Engineer: A glutamate sits amid the hydrophobic side chains of a helix in our target, a CopG family transcriptional regulator from Streptomyces. The binder is a nanobody, numbered sequentially along its chain.

Target sequence: MPKLVLIPSDGPSEQQLAEIEAGVRASVITDFLKARSRGDSLAQLEAEYLAAQIDRSTPDGPRLSDELDALRQSTAA

Starting nanobody: EVQLLESGGGEVQPGGSLRLSCAASGFNLGLSYMSWYRQAPGKQREWVSVIIILGNTSYAESVKGRFTISRDNAKNTLYLQMSSLRAEDTAVYYCARIRRSRGGIYDASWGQGTLVTVKP

In silico complex, binder last:
């Protein structure tokens, strides 16, 4: 029985998750912008990959990949 | 497939410390929402702590300042460092991989649990 999949009725609140998620999102955006400003293509791709993984973990929320796309289109390094 | 195996439980005196481990297989722990839950005898399972991608964490109020969730991504292993233990911390502790969904519904995979007993 150790691998039962249950939908917990008790868990971290939406507010608690939003707070820690906001910190993660800000870190990725900062890393992306720093990578762009120094012309580091590998670091840009790493930030974009991480954004995609974050989006997979929060499928219903705002997409971080879309935010990076918007920054790419509105800002040149 | 997803497997979670907890260890590190045992008997401890009040004020003591324990470190729980959860070895994960079948998925990348470092890219997942990982959580600890606990269930005391005769009570409902309750949330203890969560760690998400990049290592950001949150804790239930009852354990803040006493418990620390962490992980070692190279070993695909989740930890719970417990200190200043109290009788009310006695429970079976479960490792879980959870998936966040808007609307508060979580998809979870569970380990079998490890028993922590804090002697009165």
């Amino acid at each position: 029985m150790p691998k039962l999949v249950l939908i917990p009725s008790d868990g971290p609140s939406e507010q608690q998750l939003a707070e820690i998620e906001a910190g993660v999102r800000a870190s990725v955006i900062t890393d992306f912008l720093k990578a762009r400003s120094r012309g580091d293509s590998l670091a840009q791709l790493e930030a974009e990959y991480l954004a995609a993984q974050i989006d997979r973990s929060t499928p219903d929320g705002p997409r971080l990949s879309d935010e990076l796309d918007a920054l790419r289109q509105s800002t040149a390094a | 497939e997803v497997q979670l195996l907890e260890s590190g439980g045992g008997e401890v005196q009040p004020g003591g410390s324990l470190r729980l481990s959860c070895a994960a297989s079948g998925f990348n722990l470092g890219l997942s929402y990982m959580s600890w839950y606990r269930q005391a005898p005769g009570k409902q399972r309750e949330w203890v702590s969560v760690i998400i991608i990049l290592g950001n964490t949150s804790y239930a109020e009852s354990v803040k300042g006493r418990f620390t969730i962490s992980r070692d991504n190279a070993k695909n292993t989740l930890y719970l460092q417990m200190s200043s233990l109290r009788a009310e911390d006695t429970a079976v502790y479960y490792c879980a991989r959870i998936r966040r969904s808007r609307g508060g519904i979580y998809d979870a995979s569970w380990g079998q649990g490890t028993l922590v007993t804090v002697k009165p």

Analyst: All structures and binding outcomes here are computed, not measured.

Engineer: In the binder's CDR3, R100 forms salt bridges with that glutamate, target E21, and with E14, while resting against L17. What does R100M do?

Analyst: The mutant is predicted to bind worse, so the start remains the running best. No reliable pose emerges, but methionine is neutral, and losing the charge pairing is the likely cost.

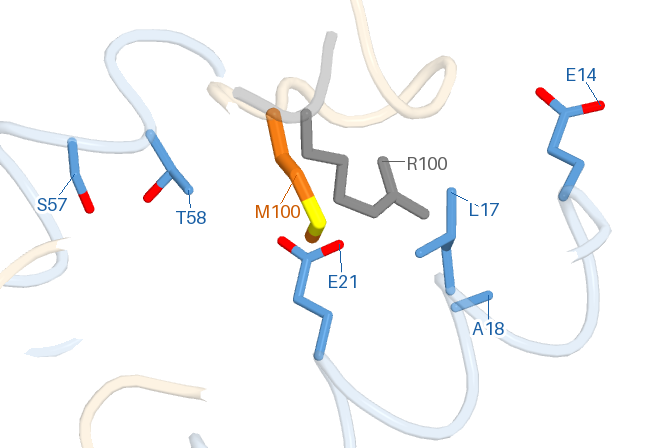
R100M near target E14, L17 and E21, with the old side chain gray, the new one orange and target residues blue. Dashes in these pictures mark polar contacts in a single prediction; a bond that most other predictions lack is treated as absent in the text.

Engineer: N56 in CDR2 hydrogen-bonds to the backbone of target I20 and touches V24. What about N56Y?

Analyst: It is predicted to bind better and becomes the running best. The tyrosine lies against target I20, G23 and V24, hydrogen-bonding to S27 and the G23 backbone. Glycine has no side chain, which probably leaves room for a ring against the helix. Elsewhere, binder V50 and S58 gain contacts with target P12 and Q16 respectively, while binder Y37 leaves target P8.

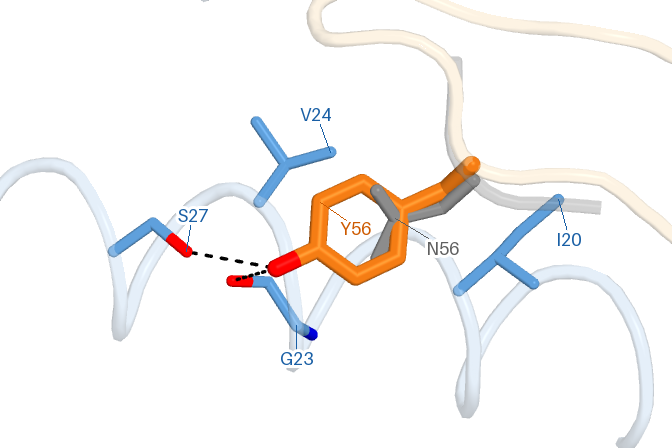
N56Y beside target I20, G23, V24 and S27.

Engineer: And Y56T, exchanging that ring over target G23 for threonine?

Analyst: By the model, this mutant is far less likely to bind. Its placement is uncertain. Threonine is probably too short to cover the same surface and reach target S27.

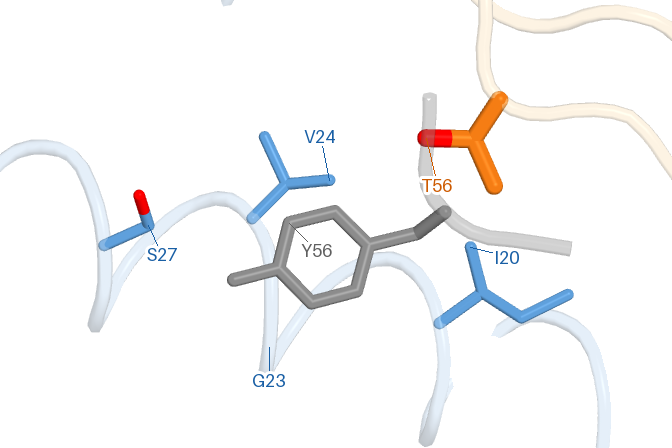
Y56T beside target I20, G23, V24 and S27.

Engineer: Y33 in CDR1 contacts target L17, E21 and T58, with a hydrogen bond to E21. How does Y33R fare?

Analyst: It is predicted to bind far more weakly, with no dependable pose. Arginine could pair with glutamate in principle, but apparently cannot replace a ring that combines packing with a well-placed hydroxyl.

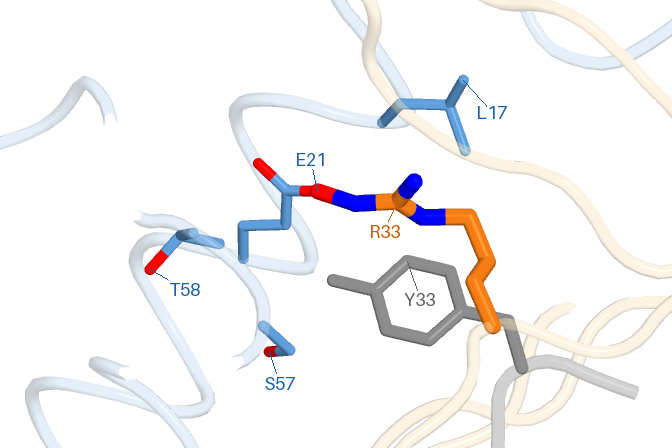
Y33R with target L17, E21, S57 and T58.

Engineer: L54 in CDR2 rests on target V24 and L50. What happens with L54V?

Analyst: The mutant is predicted to bind far worse, and its contacts cannot be assigned. Valine is hydrophobic too, but shorter and branched closer to the backbone, so it may fall short of the patch.

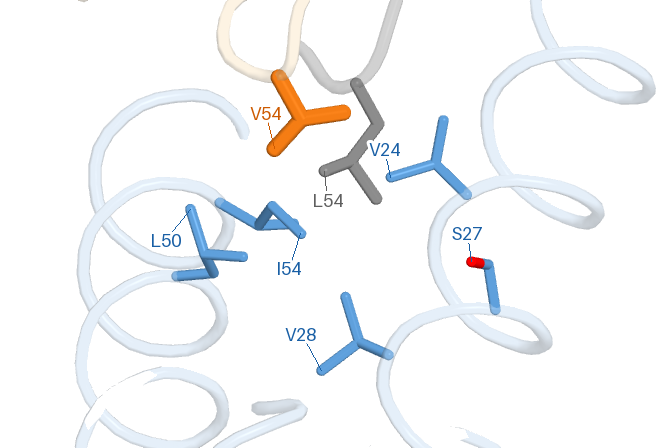
L54V near target V24, V28 and L50.

Engineer: D107 in CDR3 only grazes target M1, P2 and L4. What of D107S?

Analyst: It is predicted to bind about as well, so D107 stays. The serine brushes target I7. Framework contacts shift, with binder W47 gaining a backbone hydrogen bond to target D10 and binder E46 nearing that same negative charge. The aspartate at 107 seems to contribute little.

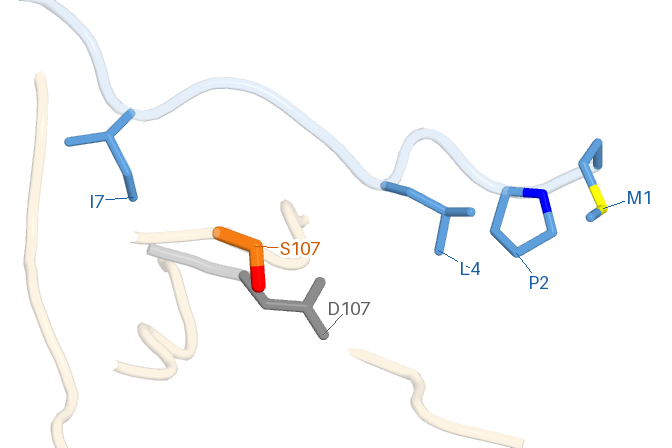
D107S with target M1, P2, L4 and I7.

Engineer: I105, in the same loop, lightly touches target V5 and L6. And I105T?

Analyst: The model makes it far less likely to bind and cannot place it with confidence. Such faint contacts do not explain the loss. Perhaps isoleucine supports the shape of CDR3.

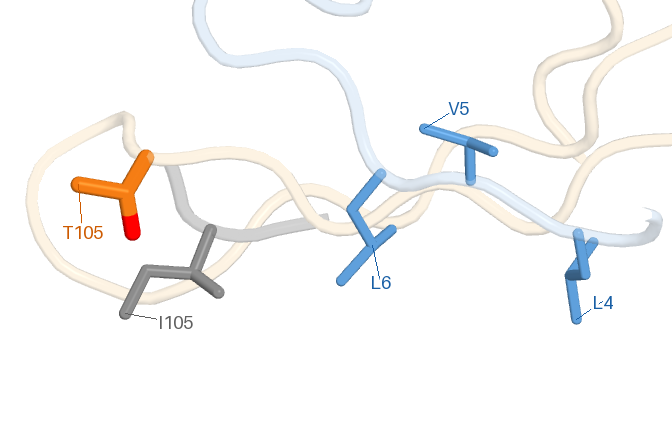
I105T near target L4, V5 and L6.

Engineer: Binder T57 in CDR2 just brushes target I20. What does T57S give?

Analyst: This mutant is predicted to bind more tightly, and the replacement joins N56Y in the running best. Serine touches target I20 just as lightly, so the contacts leave the gain unexplained.

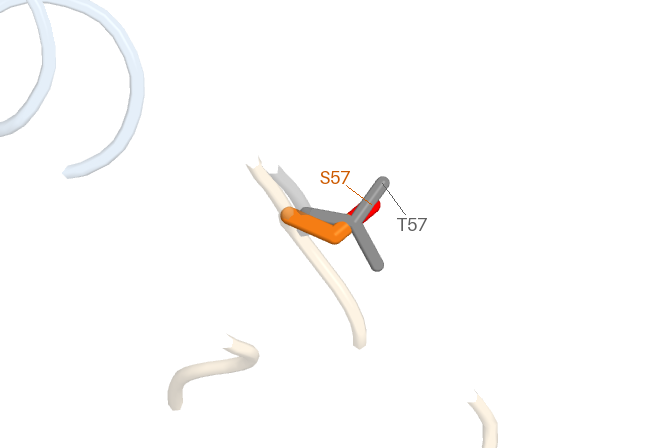
T57S, with no target residue close enough to be drawn.

Engineer: Next door, binder S58 sits against target I20. How about S58I?

Analyst: It is predicted to bind worse. Isoleucine reaches target P12, Q16 and L17 as well as I20, and binder L31 picks up target Y49. Broader contact need not mean a better fit, and the added bulk may crowd this spot.

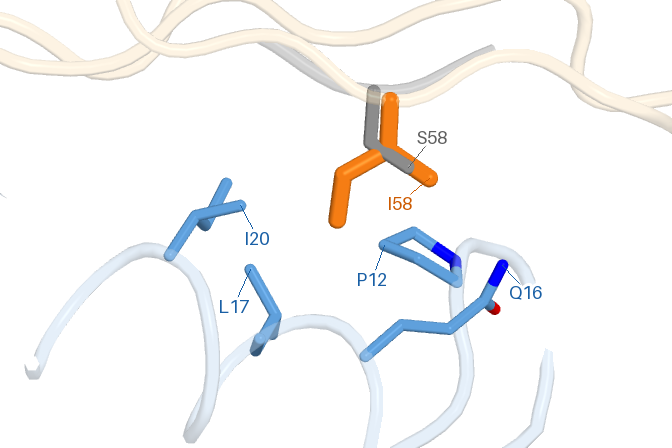
S58I among target P12, Q16, L17 and I20.

Engineer: Binder S57 hardly meets target I20. What comes of S57W?

Analyst: The mutant is predicted to bind more weakly. Even tryptophan only skims I20, so the contacts offer no clear cause. A large ring may suit the loop poorly.

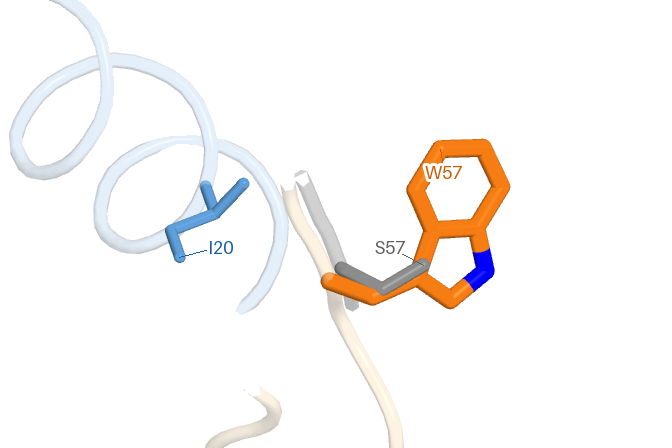
S57W near target I20.

Engineer: R102 in CDR3 lies against target D60 and makes a backbone hydrogen bond with it. What about R102Q?

Analyst: By the model, it is about equally likely to bind, and R102 is kept. Glutamine preserves both interactions, while framework contacts shift along the target's N-terminal stretch. The backbone bond probably matters more here than the charge.

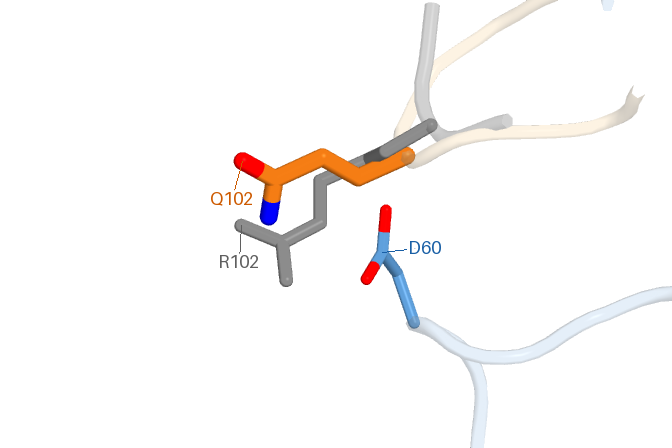
R102Q beside target D60.

Engineer: Binder Y56 covers target I20, G23 and V24 and bonds to G23 and S27. How does Y56L compare?

Analyst: It is predicted to bind far worse, and no trustworthy arrangement emerges. Leucine lacks both the flat ring and the hydrogen-bonding group, suggesting that hydrophobicity alone is insufficient here.

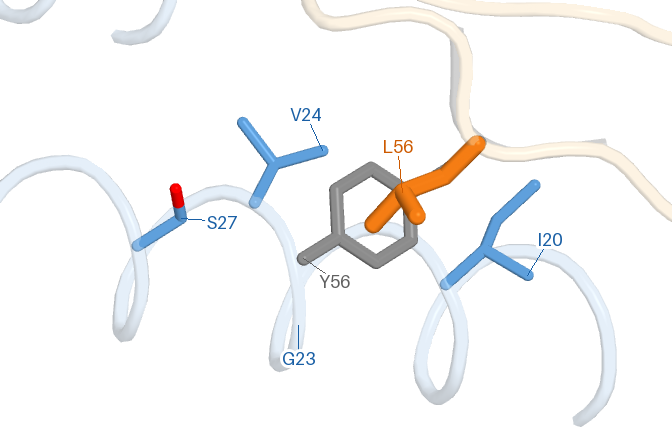
Y56L beside target I20, G23, V24 and S27.

Engineer: Back at binder S58, against target I20, what does S58H do?

Analyst: That mutant is far less likely to bind, by the model, and its pose is unresolved. Together with the isoleucine result, this suggests that the position needs a small side chain.

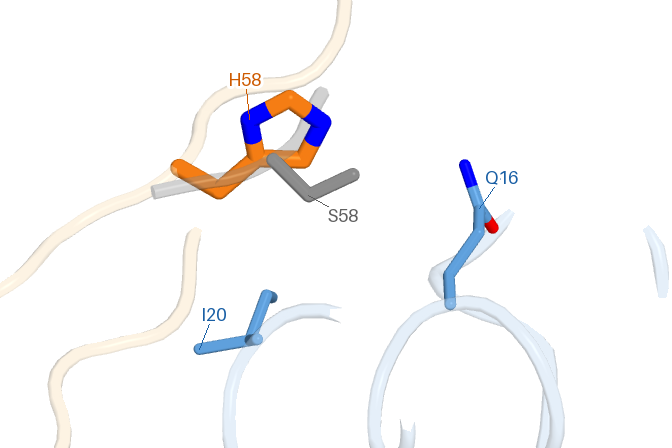
S58H near target Q16 and I20.

Engineer: In the running best, L54 contacts target L50. And L54N?

Analyst: It is predicted to bind far more weakly, without a convincing pose. Asparagine is close to leucine in size but polar. Taken with valine, it implies that both reach and hydrophobic character count.

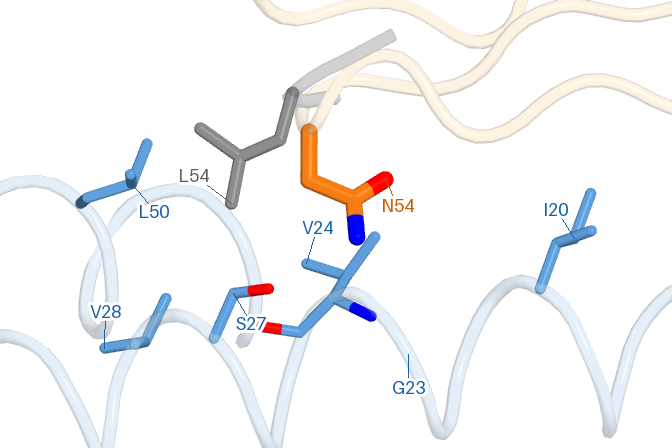
L54N laid onto the earlier design's pose, near target V24, V28 and L50.

Engineer: Binder R100 still pairs with target E14 and E21 and touches L17. What happens with R100I?

Analyst: The mutant is predicted to bind worse. Isoleucine keeps the L17 contact but loses the salt bridges. Binder Y56 also loses its bond to target S27, though contacts appear at target L6 and P8. As with methionine, the missing positive charge is the likely cause.

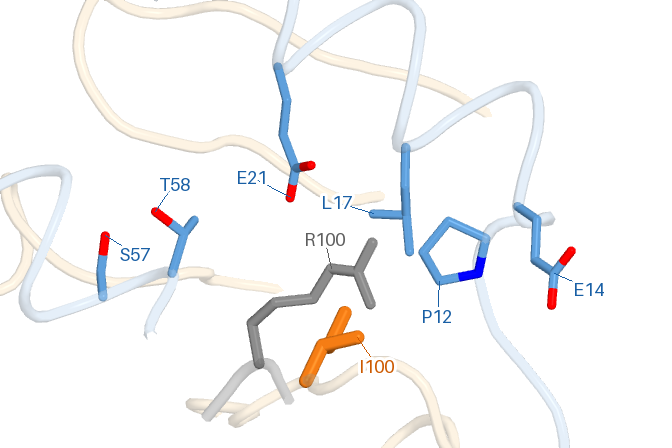
R100I with target E14, L17 and E21.

Engineer: Binder I53 in CDR2 rests on target L50 and I54. What about I53F?

Analyst: It is predicted to bind more tightly and becomes the running best. Phenylalanine keeps those contacts and adds target V24, Q53 and S57. The larger ring probably fills the space between the target's helices more fully.

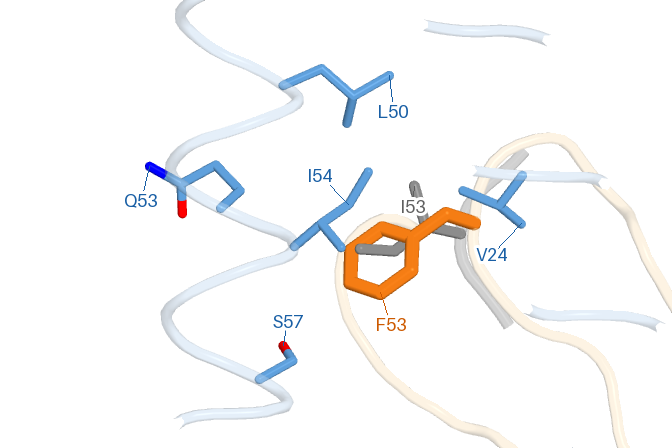
I53F among target V24, L50, Q53, I54 and S57.

Engineer: Its neighbour, binder I52, lies against target I20, E21 and V24. How does I52N fare?

Analyst: By the model, it is far less likely to bind, so I52 stays. There is no reliable pose to inspect, but a polar amide probably makes a poor partner for target I20 and V24.

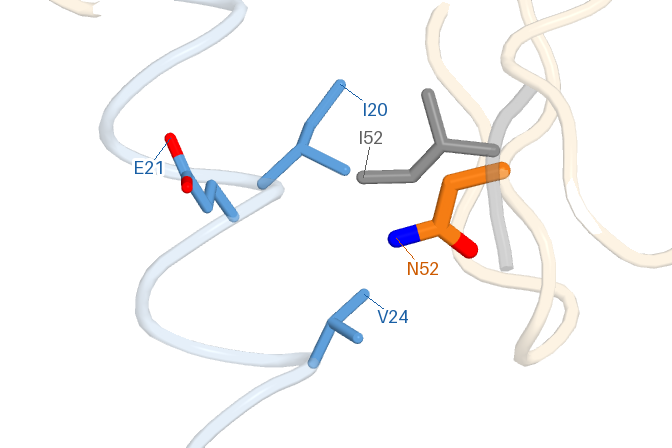
I52N near target I20, E21 and V24.

Engineer: Which design comes out best overall?

Analyst: The one carrying I53F, N56Y and T57S, all in CDR2. It is predicted to bind far better than the start, with a confidently modelled interface.

Its sequence: EVQLLESGGGEVQPGGSLRLSCAASGFNLGLSYMSWYRQAPGKQREWVSVIIFLGYSSYAESVKGRFTISRDNAKNTLYLQMSSLRAEDTAVYYCARIRRSRGGIYDASWGQGTLVTVKP

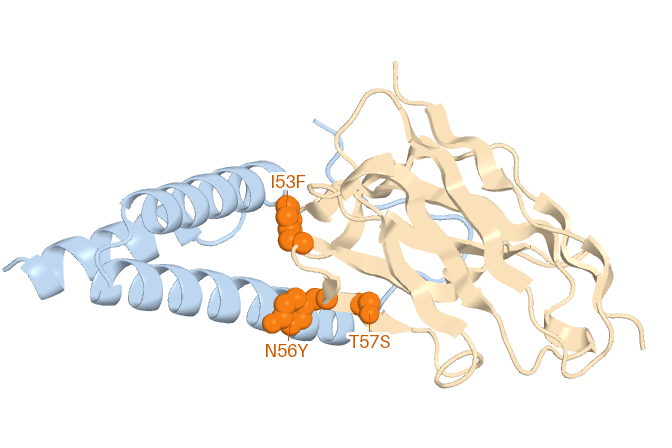
The final complex, with the target pale blue, the binder pale orange and the side chains changed by I53F, N56Y and T57S as orange spheres.

Engineer: What does this target want from a binder?

Analyst: The predictions favor hydrophobic cover of its helices by CDR2. That means binder I52 on target I20 and V24, an aromatic ring at 53 spanning target V24, L50 and I54, and leucine at 54 on target L50. At binder 56, they favor a tyrosine lying over target G23 and bonding to S27.

Around target E21, they favor binder Y33 for packing and hydrogen bonding, and a positive R100 that also reaches target E14. They prefer serine at binder 57 and 58, and isoleucine at 105, which meets target P12 and L17 in the final complex. Binder 102 and 107 tolerate the replacements tried.

The changes to avoid, by these predictions, are polar replacements at binder 52, 54 or 105, a shorter side chain at 54, bulk at 57 or 58, a neutral residue at 100, and loss of the tyrosine at 33 or 56.